Q: The target is a MoaD/ThiS family protein from the TACK group.

Target sequence: MKDMKLKFLGKPRELLGKELTIDLEDRVTLREIINTLPEEVQKLITDGKKFKMIVLINGVSAESKGGLEAEVGPEDEIIIMPEVGGGYSLFTLDRKE

Starting minibinder: MSEEDRREVQRLLVRILSILKPVGELPNPELSRMRMKVLHMLDDAEDNGFKLEAMRATMAEAEKLEGAYEKIKAAQ

This is the structural model for those sequences.
């Protein structure tokens, strides 16, 4: 059975690692997936109504598919990454020089 | 990583993210493939510490995606 993949770039990656594999039998909403994450990570991704980060479903903006109510399921790849602009602080560049 | 390399990586990152900033639904599968390739390259680059050579390769691929966007925009 193939799983849904949830990949993180930037700050959430530091908190959760680069990827989570979520075993889904049915389609669910992005809201439901995000609600399973630690609260600190949830607050980085959304304010409860809108995304604060870029969320892509198979490379396409989740906003175009219903935002937090967008349906996702097995074999989907979800990528969550910082917005453009002030995003430098949301990516950790290598400090191990 | 030198301070100079770190600054260059930061500039590339901002530019790549600007190109990746989502637009609405993509009009064709080729753009989707190009976008996913850039995203996977960026994922790998972060995993390996944002090495400058990897970031430059990612930027080159992002420029191809940007060019493809411009072609579609111009055809409208």
């Amino acid at each position: 059975m193939k799983d849904m993949k949830l990949k993180f770039l930037g700050k959430p990656r530091e908190l959760l690692g680069k990827e989570l594999t979520i075993d889904l039998e049915d389609r669910v909403t992005l809201r439901e997936i995000i609600n399973t994450l630690p609260e600190e990570v949830q607050k980085l991704i959304t304010d409860g109504k809108k995304f604060k980060m870029i969320v892509l479903i198979n490379g396409v903006s989740a906003e175009s598919k219903g935002g937090l109510e967008a349906e996702v399921g097995p074999e989907d790849e979800i990528i969550i990454m910082p917005e453009v602009g002030g995003g430098y602080s949301l990516f950790t560049l290598d400090r191990k020089e | 990583m030198s301070e100079e390399d770190r600054r260059e990586v930061q500039r590339l990152l901002v530019r790549i993210l600007s190109i990746l900033k989502p637009v609405g639904e993509l009009p064709n599968p080729e753009l989707s493939r190009m976008r996913m390739k850039v995203l996977h390259m960026l994922d790998d680059a972060e995993d390996n510490g944002f090495k400058l050579e990897a970031m430059r390769a990612t930027m080159a691929e992002a420029e191809k995606l940007e060019g493809a966007y411009e072609k579609i925009k111009a055809a409208q």

A: Every structure and binding effect discussed here is a computational prediction, not a measurement.

Q: In the binder's second helix, R35 hydrogen-bonds to the backbone of target G59. What does R35V do?

A: Predicted affinity increases greatly, and this mutant becomes the reference, the design that further substitutions are made in and compared with. Valine rests against G59. Binder K21 replaces P22 against target I54, and binder G24 gains a backbone hydrogen bond with target S61. A compact side chain probably lets the binder settle closer to this loop.

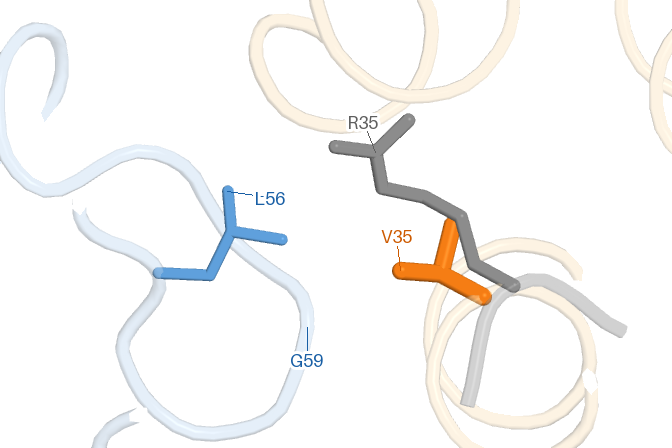
R35V is shown with the old side chain in gray, the new one in orange, and target L56 and G59 in blue. Here and below, any dashes link polar atoms that lie close in one sampled model; the discussion ignores those that don't recur across predictions.

Q: Q10, in the first helix, lies against target L93. How does Q10E fare?

A: Predicted binding is about the same, so the reference stays. Glutamate still touches L93, suggesting that this contact does not need the amide.

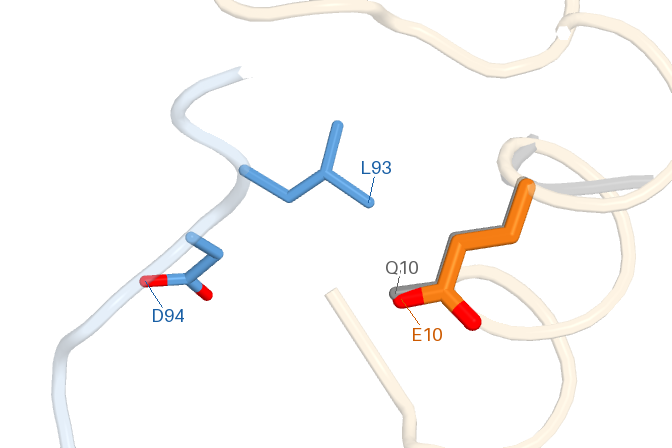
Q10E is shown with target L93 and D94.

Q: Binder R6 touches target L93 and forms a salt bridge with D94, while binder L39 sits against target L56, I79 and M81. What about R6E+L39K?

A: The calculation strongly disfavors the pair. It finds no reliable placement for the binder, so new contacts cannot be described. Burying lysine in a hydrophobic patch could be costly, as could putting glutamate near D94, but the effects cannot be separated.

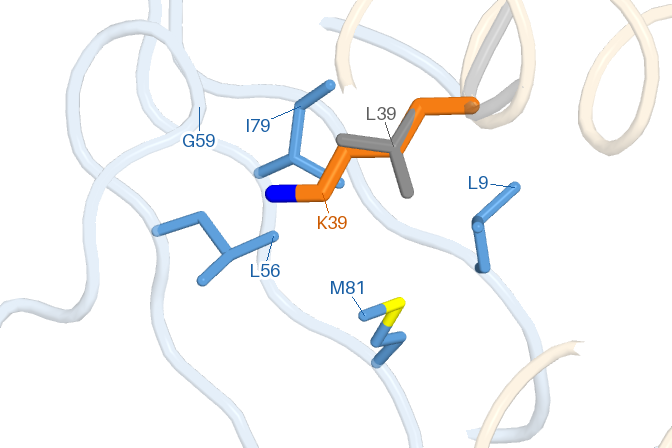
L39K is overlaid on the reference pose, with target L9, L56, I79 and M81.

Q: S32, in the second helix, only grazes target N58, G59 and V60. What happens with S32H?

A: This mutant is predicted to bind far worse. Histidine reaches V60, and binder L17 loses target V84. The ring may crowd the loop, though the contacts hardly explain so large an effect.

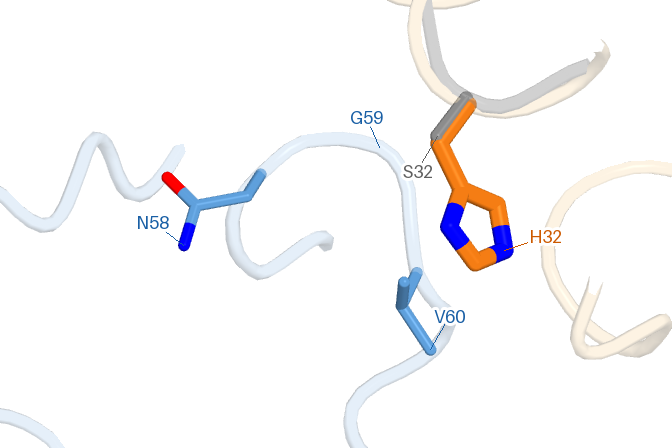
S32H appears beside target N58, G59 and V60.

Q: Binder E46 touches target L9, R13 and F91, hydrogen-bonds to the G10 backbone and forms a salt bridge with R13. And E46Q?

A: Predicted binding is weaker. Glutamine keeps everything except the salt bridge. Since the two side chains are similar in shape, the missing negative charge is the likely cause.

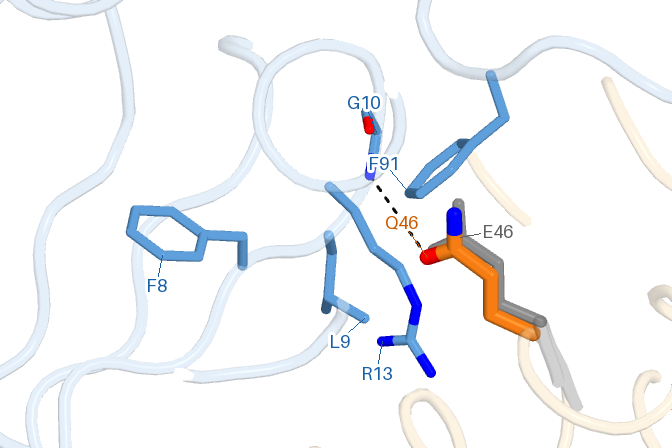
E46Q is shown among target L9, G10, R13 and F91.

Q: Returning to binder L39, against target L56, I79 and M81, what does L39F do?

A: It is favored by the calculation and joins R35V in the reference. Phenylalanine keeps I79 and trades the other contacts for target K7 and L9. Binder L17 shifts from target V84 to I54, and binder H40 loses its hydrogen bond to target E77. The broad ring may cover this face of the target's strands better than leucine.

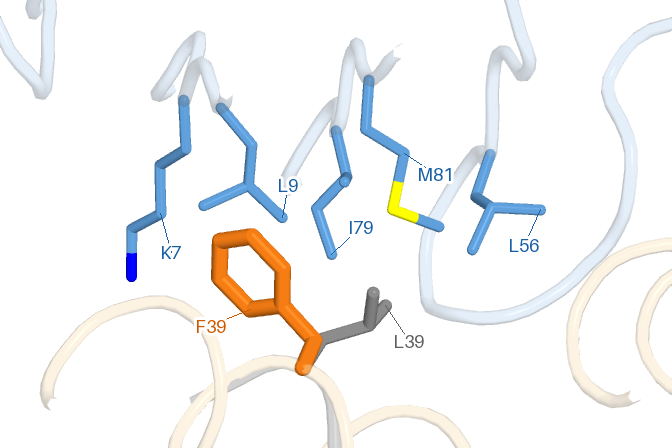
L39F is shown with target K7, L9, L56, I79 and M81.

Q: Binder R6 now touches target L93 and the like-charged R95, and binder L42 touches target L9. What comes of R6F+L42K?

A: Predicted affinity decreases sharply. Both new residues keep those contacts, but K42 brings a positive charge near target R13, and the binder's first helix loses contacts with target I54, M81 and E83. Repulsion at position 42 is plausible, although R6F may contribute.

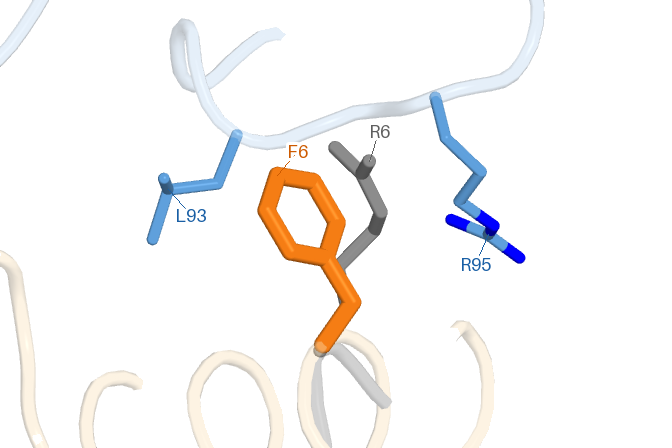
R6F is shown near target L93 and R95, with the reference binder overlaid on the mutant's pose.

Q: Binder V14 touches target V84, while binder K21 touches target I54 and forms a salt bridge with E83. How does V14A+K21L compare?

A: Predicted affinity is essentially unchanged, and the pair is not kept. A14 still meets V84 and L21 still meets I54. The E83 bridge disappears, while binder R6 gains one with target D94, so the loss may be either cheap or offset.

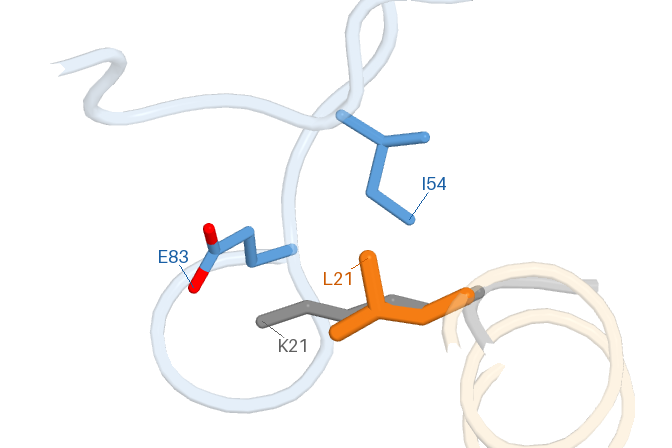
K21L appears with target I54 and E83.

Q: F50, in a binder loop, rests on target F91 and L93. What about F50V?

A: The mutant is predicted to bind worse. Valine reaches L93 but not F91, and binder R6 and V9 lose L93. The large ring probably helps hold this hydrophobic cluster together.

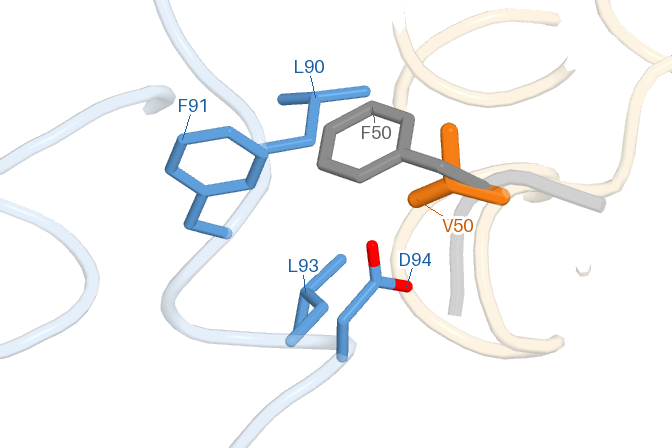
F50V is shown with target L90, F91, L93 and D94.

Q: V9, in the first helix, also lies against target L93. What does V9R do?

A: Predicted affinity decreases. Arginine forms a salt bridge with target D94, but both it and binder R6 lose L93. An exposed ion pair apparently does not repay the lost nonpolar contact.

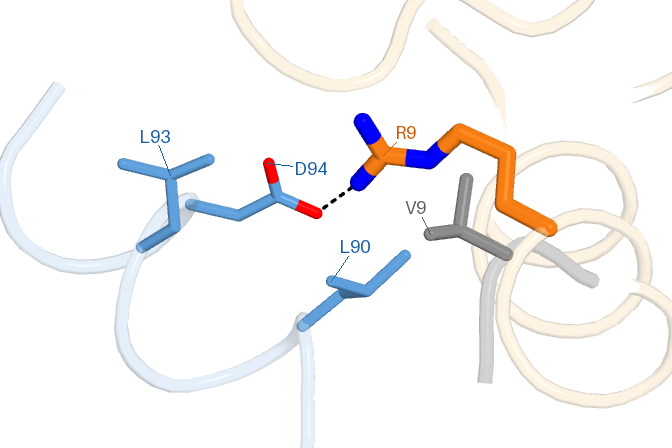
V9R is shown near target L90, L93 and D94.

Q: Binder L17 sits among target I54, M81, P82 and F91. How does L17K fare?

A: Predicted binding is much weaker. Lysine keeps M81 and hydrogen-bonds to the P82 backbone, but gives up I54 and F91. Binder R6, V9 and F50 all lose target L93 as well. Stripping water from a charge in these oily surroundings likely costs more than the hydrogen bond returns.

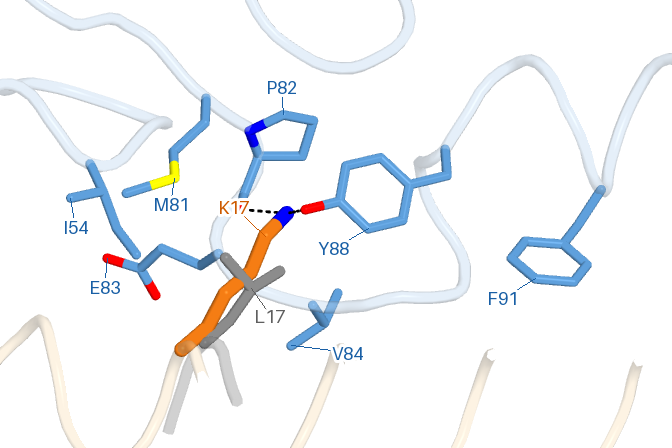
L17K appears among target I54, M81, P82, V84 and F91.

Q: Binder F39 covers target K7, L9 and I79, and binder L42 also touches L9. What happens with F39W+L42A?

A: The pair is heavily disfavored by the calculation. Tryptophan keeps the same partners, but alanine scarcely reaches L9, and binder E46 loses it too. Uncovering L9 may be the problem, though the bulkier ring could share the blame.

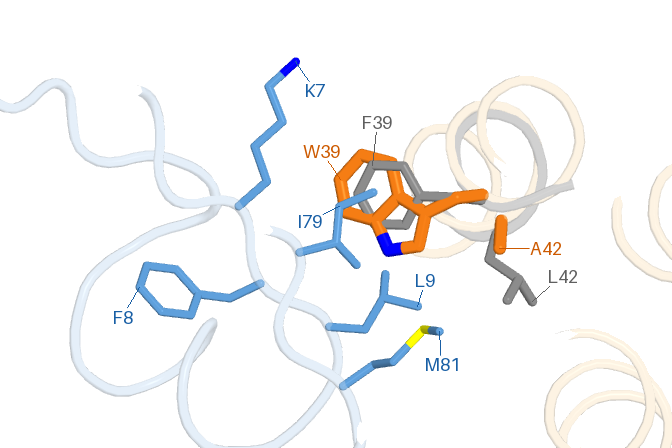
F39W+L42A is shown with target K7, L9, I79 and M81.

Q: Binder D43 forms salt bridges with target R13 and K18, and its backbone hydrogen-bonds to R13. What about D43E?

A: The mutant is predicted to bind about equally well, so the reference keeps D43. Glutamate retains the backbone bond and touches K18 without either salt bridge, which suggests that those bridges are dispensable.

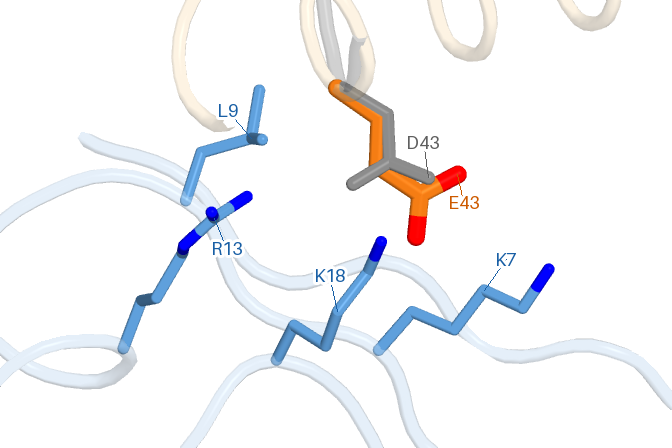
D43E is shown with target K7, L9, R13 and K18.

Q: And D43V, at the same spot beside target R13 and K18?

A: Here predicted affinity decreases greatly. Valine keeps the backbone bond and touches target L9 and K18, while binder E46 loses L9. Since glutamate also lacks the bridges, the likelier trouble is a branched, nonpolar side chain, which suits neither a helix nor charged neighbors.

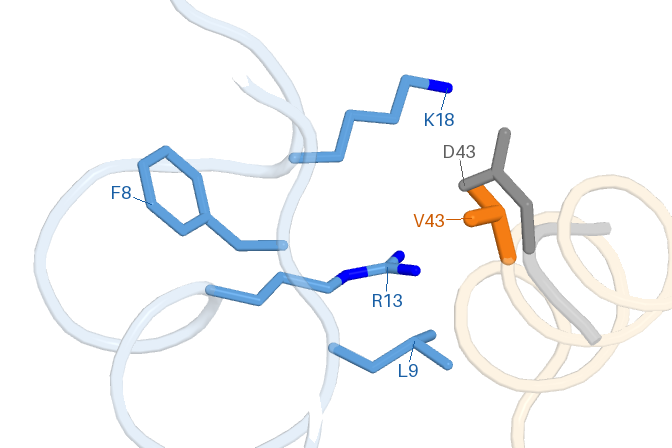
D43V appears beside target F8, L9, R13 and K18.

Q: Binder L17 contacts target I54, M81, P82 and F91, and binder M36 contacts target G59, E77 and I79. What does L17Y+M36L do?

A: It is predicted to bind worse. Tyrosine exchanges I54 for target L9, and leucine keeps only G59. Either the loss of methionine's reach or the bulk of tyrosine could account for it.

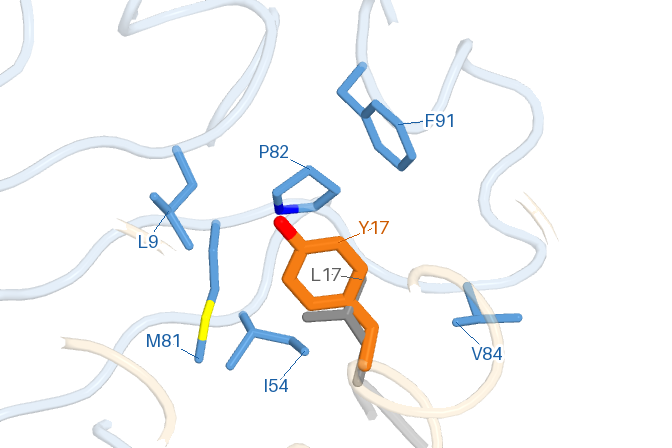
L17Y is shown among target L9, I54, M81, P82 and F91.

Q: Binder G24 shares a backbone hydrogen bond with target S61, and binder D43 pairs with target R13 and K18. How does G24S+D43S compare?

A: Predicted binding is stronger, and both substitutions enter the reference. S24 keeps the backbone bond and now also nestles against S61. S43 keeps its own backbone bond to R13 and replaces the salt bridges with a side-chain hydrogen bond to that arginine. Small polar residues seem to suit both sites, but neither serine can be credited alone.

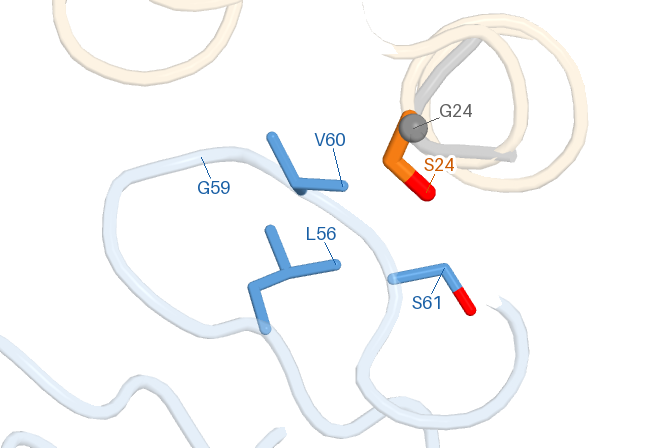
G24S is shown with target L56, G59, V60 and S61.

Q: E70, in the binder's third helix, has no lasting contact with the target. What about E70R?

A: Predicted affinity holds about level, and the reference stays. Arginine makes no consistent contact either, as expected away from the interface.

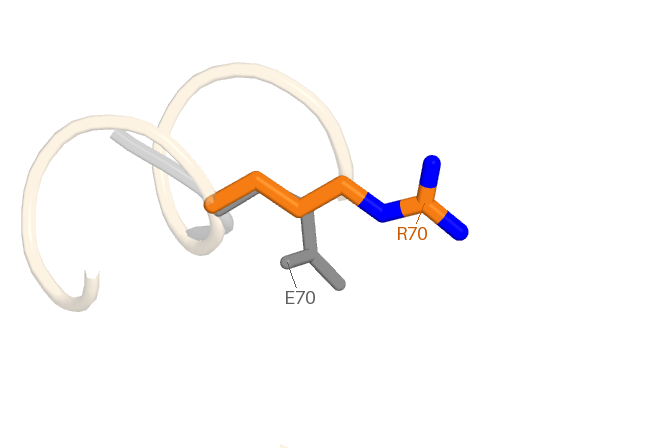
E70R is shown with no target residue close enough to draw.

Q: Which design comes out best overall?

A: It is R35V+L39F+G24S+D43S, which is predicted to bind far better than the starting design and has a confidently modelled interface.

Its sequence: MSEEDRREVQRLLVRILSILKPVSELPNPELSRMVMKVFHMLSDAEDNGFKLEAMRATMAEAEKLEGAYEKIKAAQ

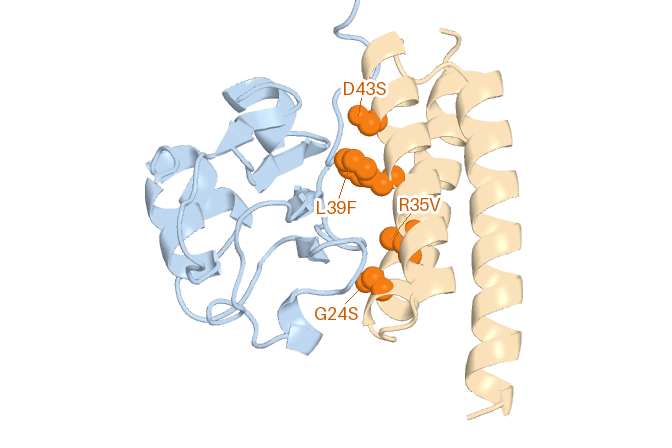
The whole complex shows the target in pale blue and the binder in pale orange, with side chains that differ from the start as orange spheres.

Q: What does this target want from a binder?

A: The predictions favor a hydrophobic center with polar edges. In the center, binder F39 covers target K7, L9 and I79, flanked by binder M36 and L42, while binder L17 and L20 meet target M81. Binder V9, L13 and F50 supply nonpolar contacts to target F91 and L93, with the aromatic ring preferred over valine at 50.

Along the target's loop from N58 to S61, they favor compact binder residues: valine at 35, serine at 32 and a small residue at 24. Near target R13 and K18, they favor a negative charge at binder position 46 and a polar side chain, not necessarily charged, at 43. Binder D47 forms salt bridges with both of those target residues, though no mutant tests it.

They disfavor positive charge at binder positions 9 and 17, bulky residues at 32 and 35, and valine at 43. Lysine at 39 or 42 and alanine at 42 also look risky, but that evidence comes only from paired substitutions.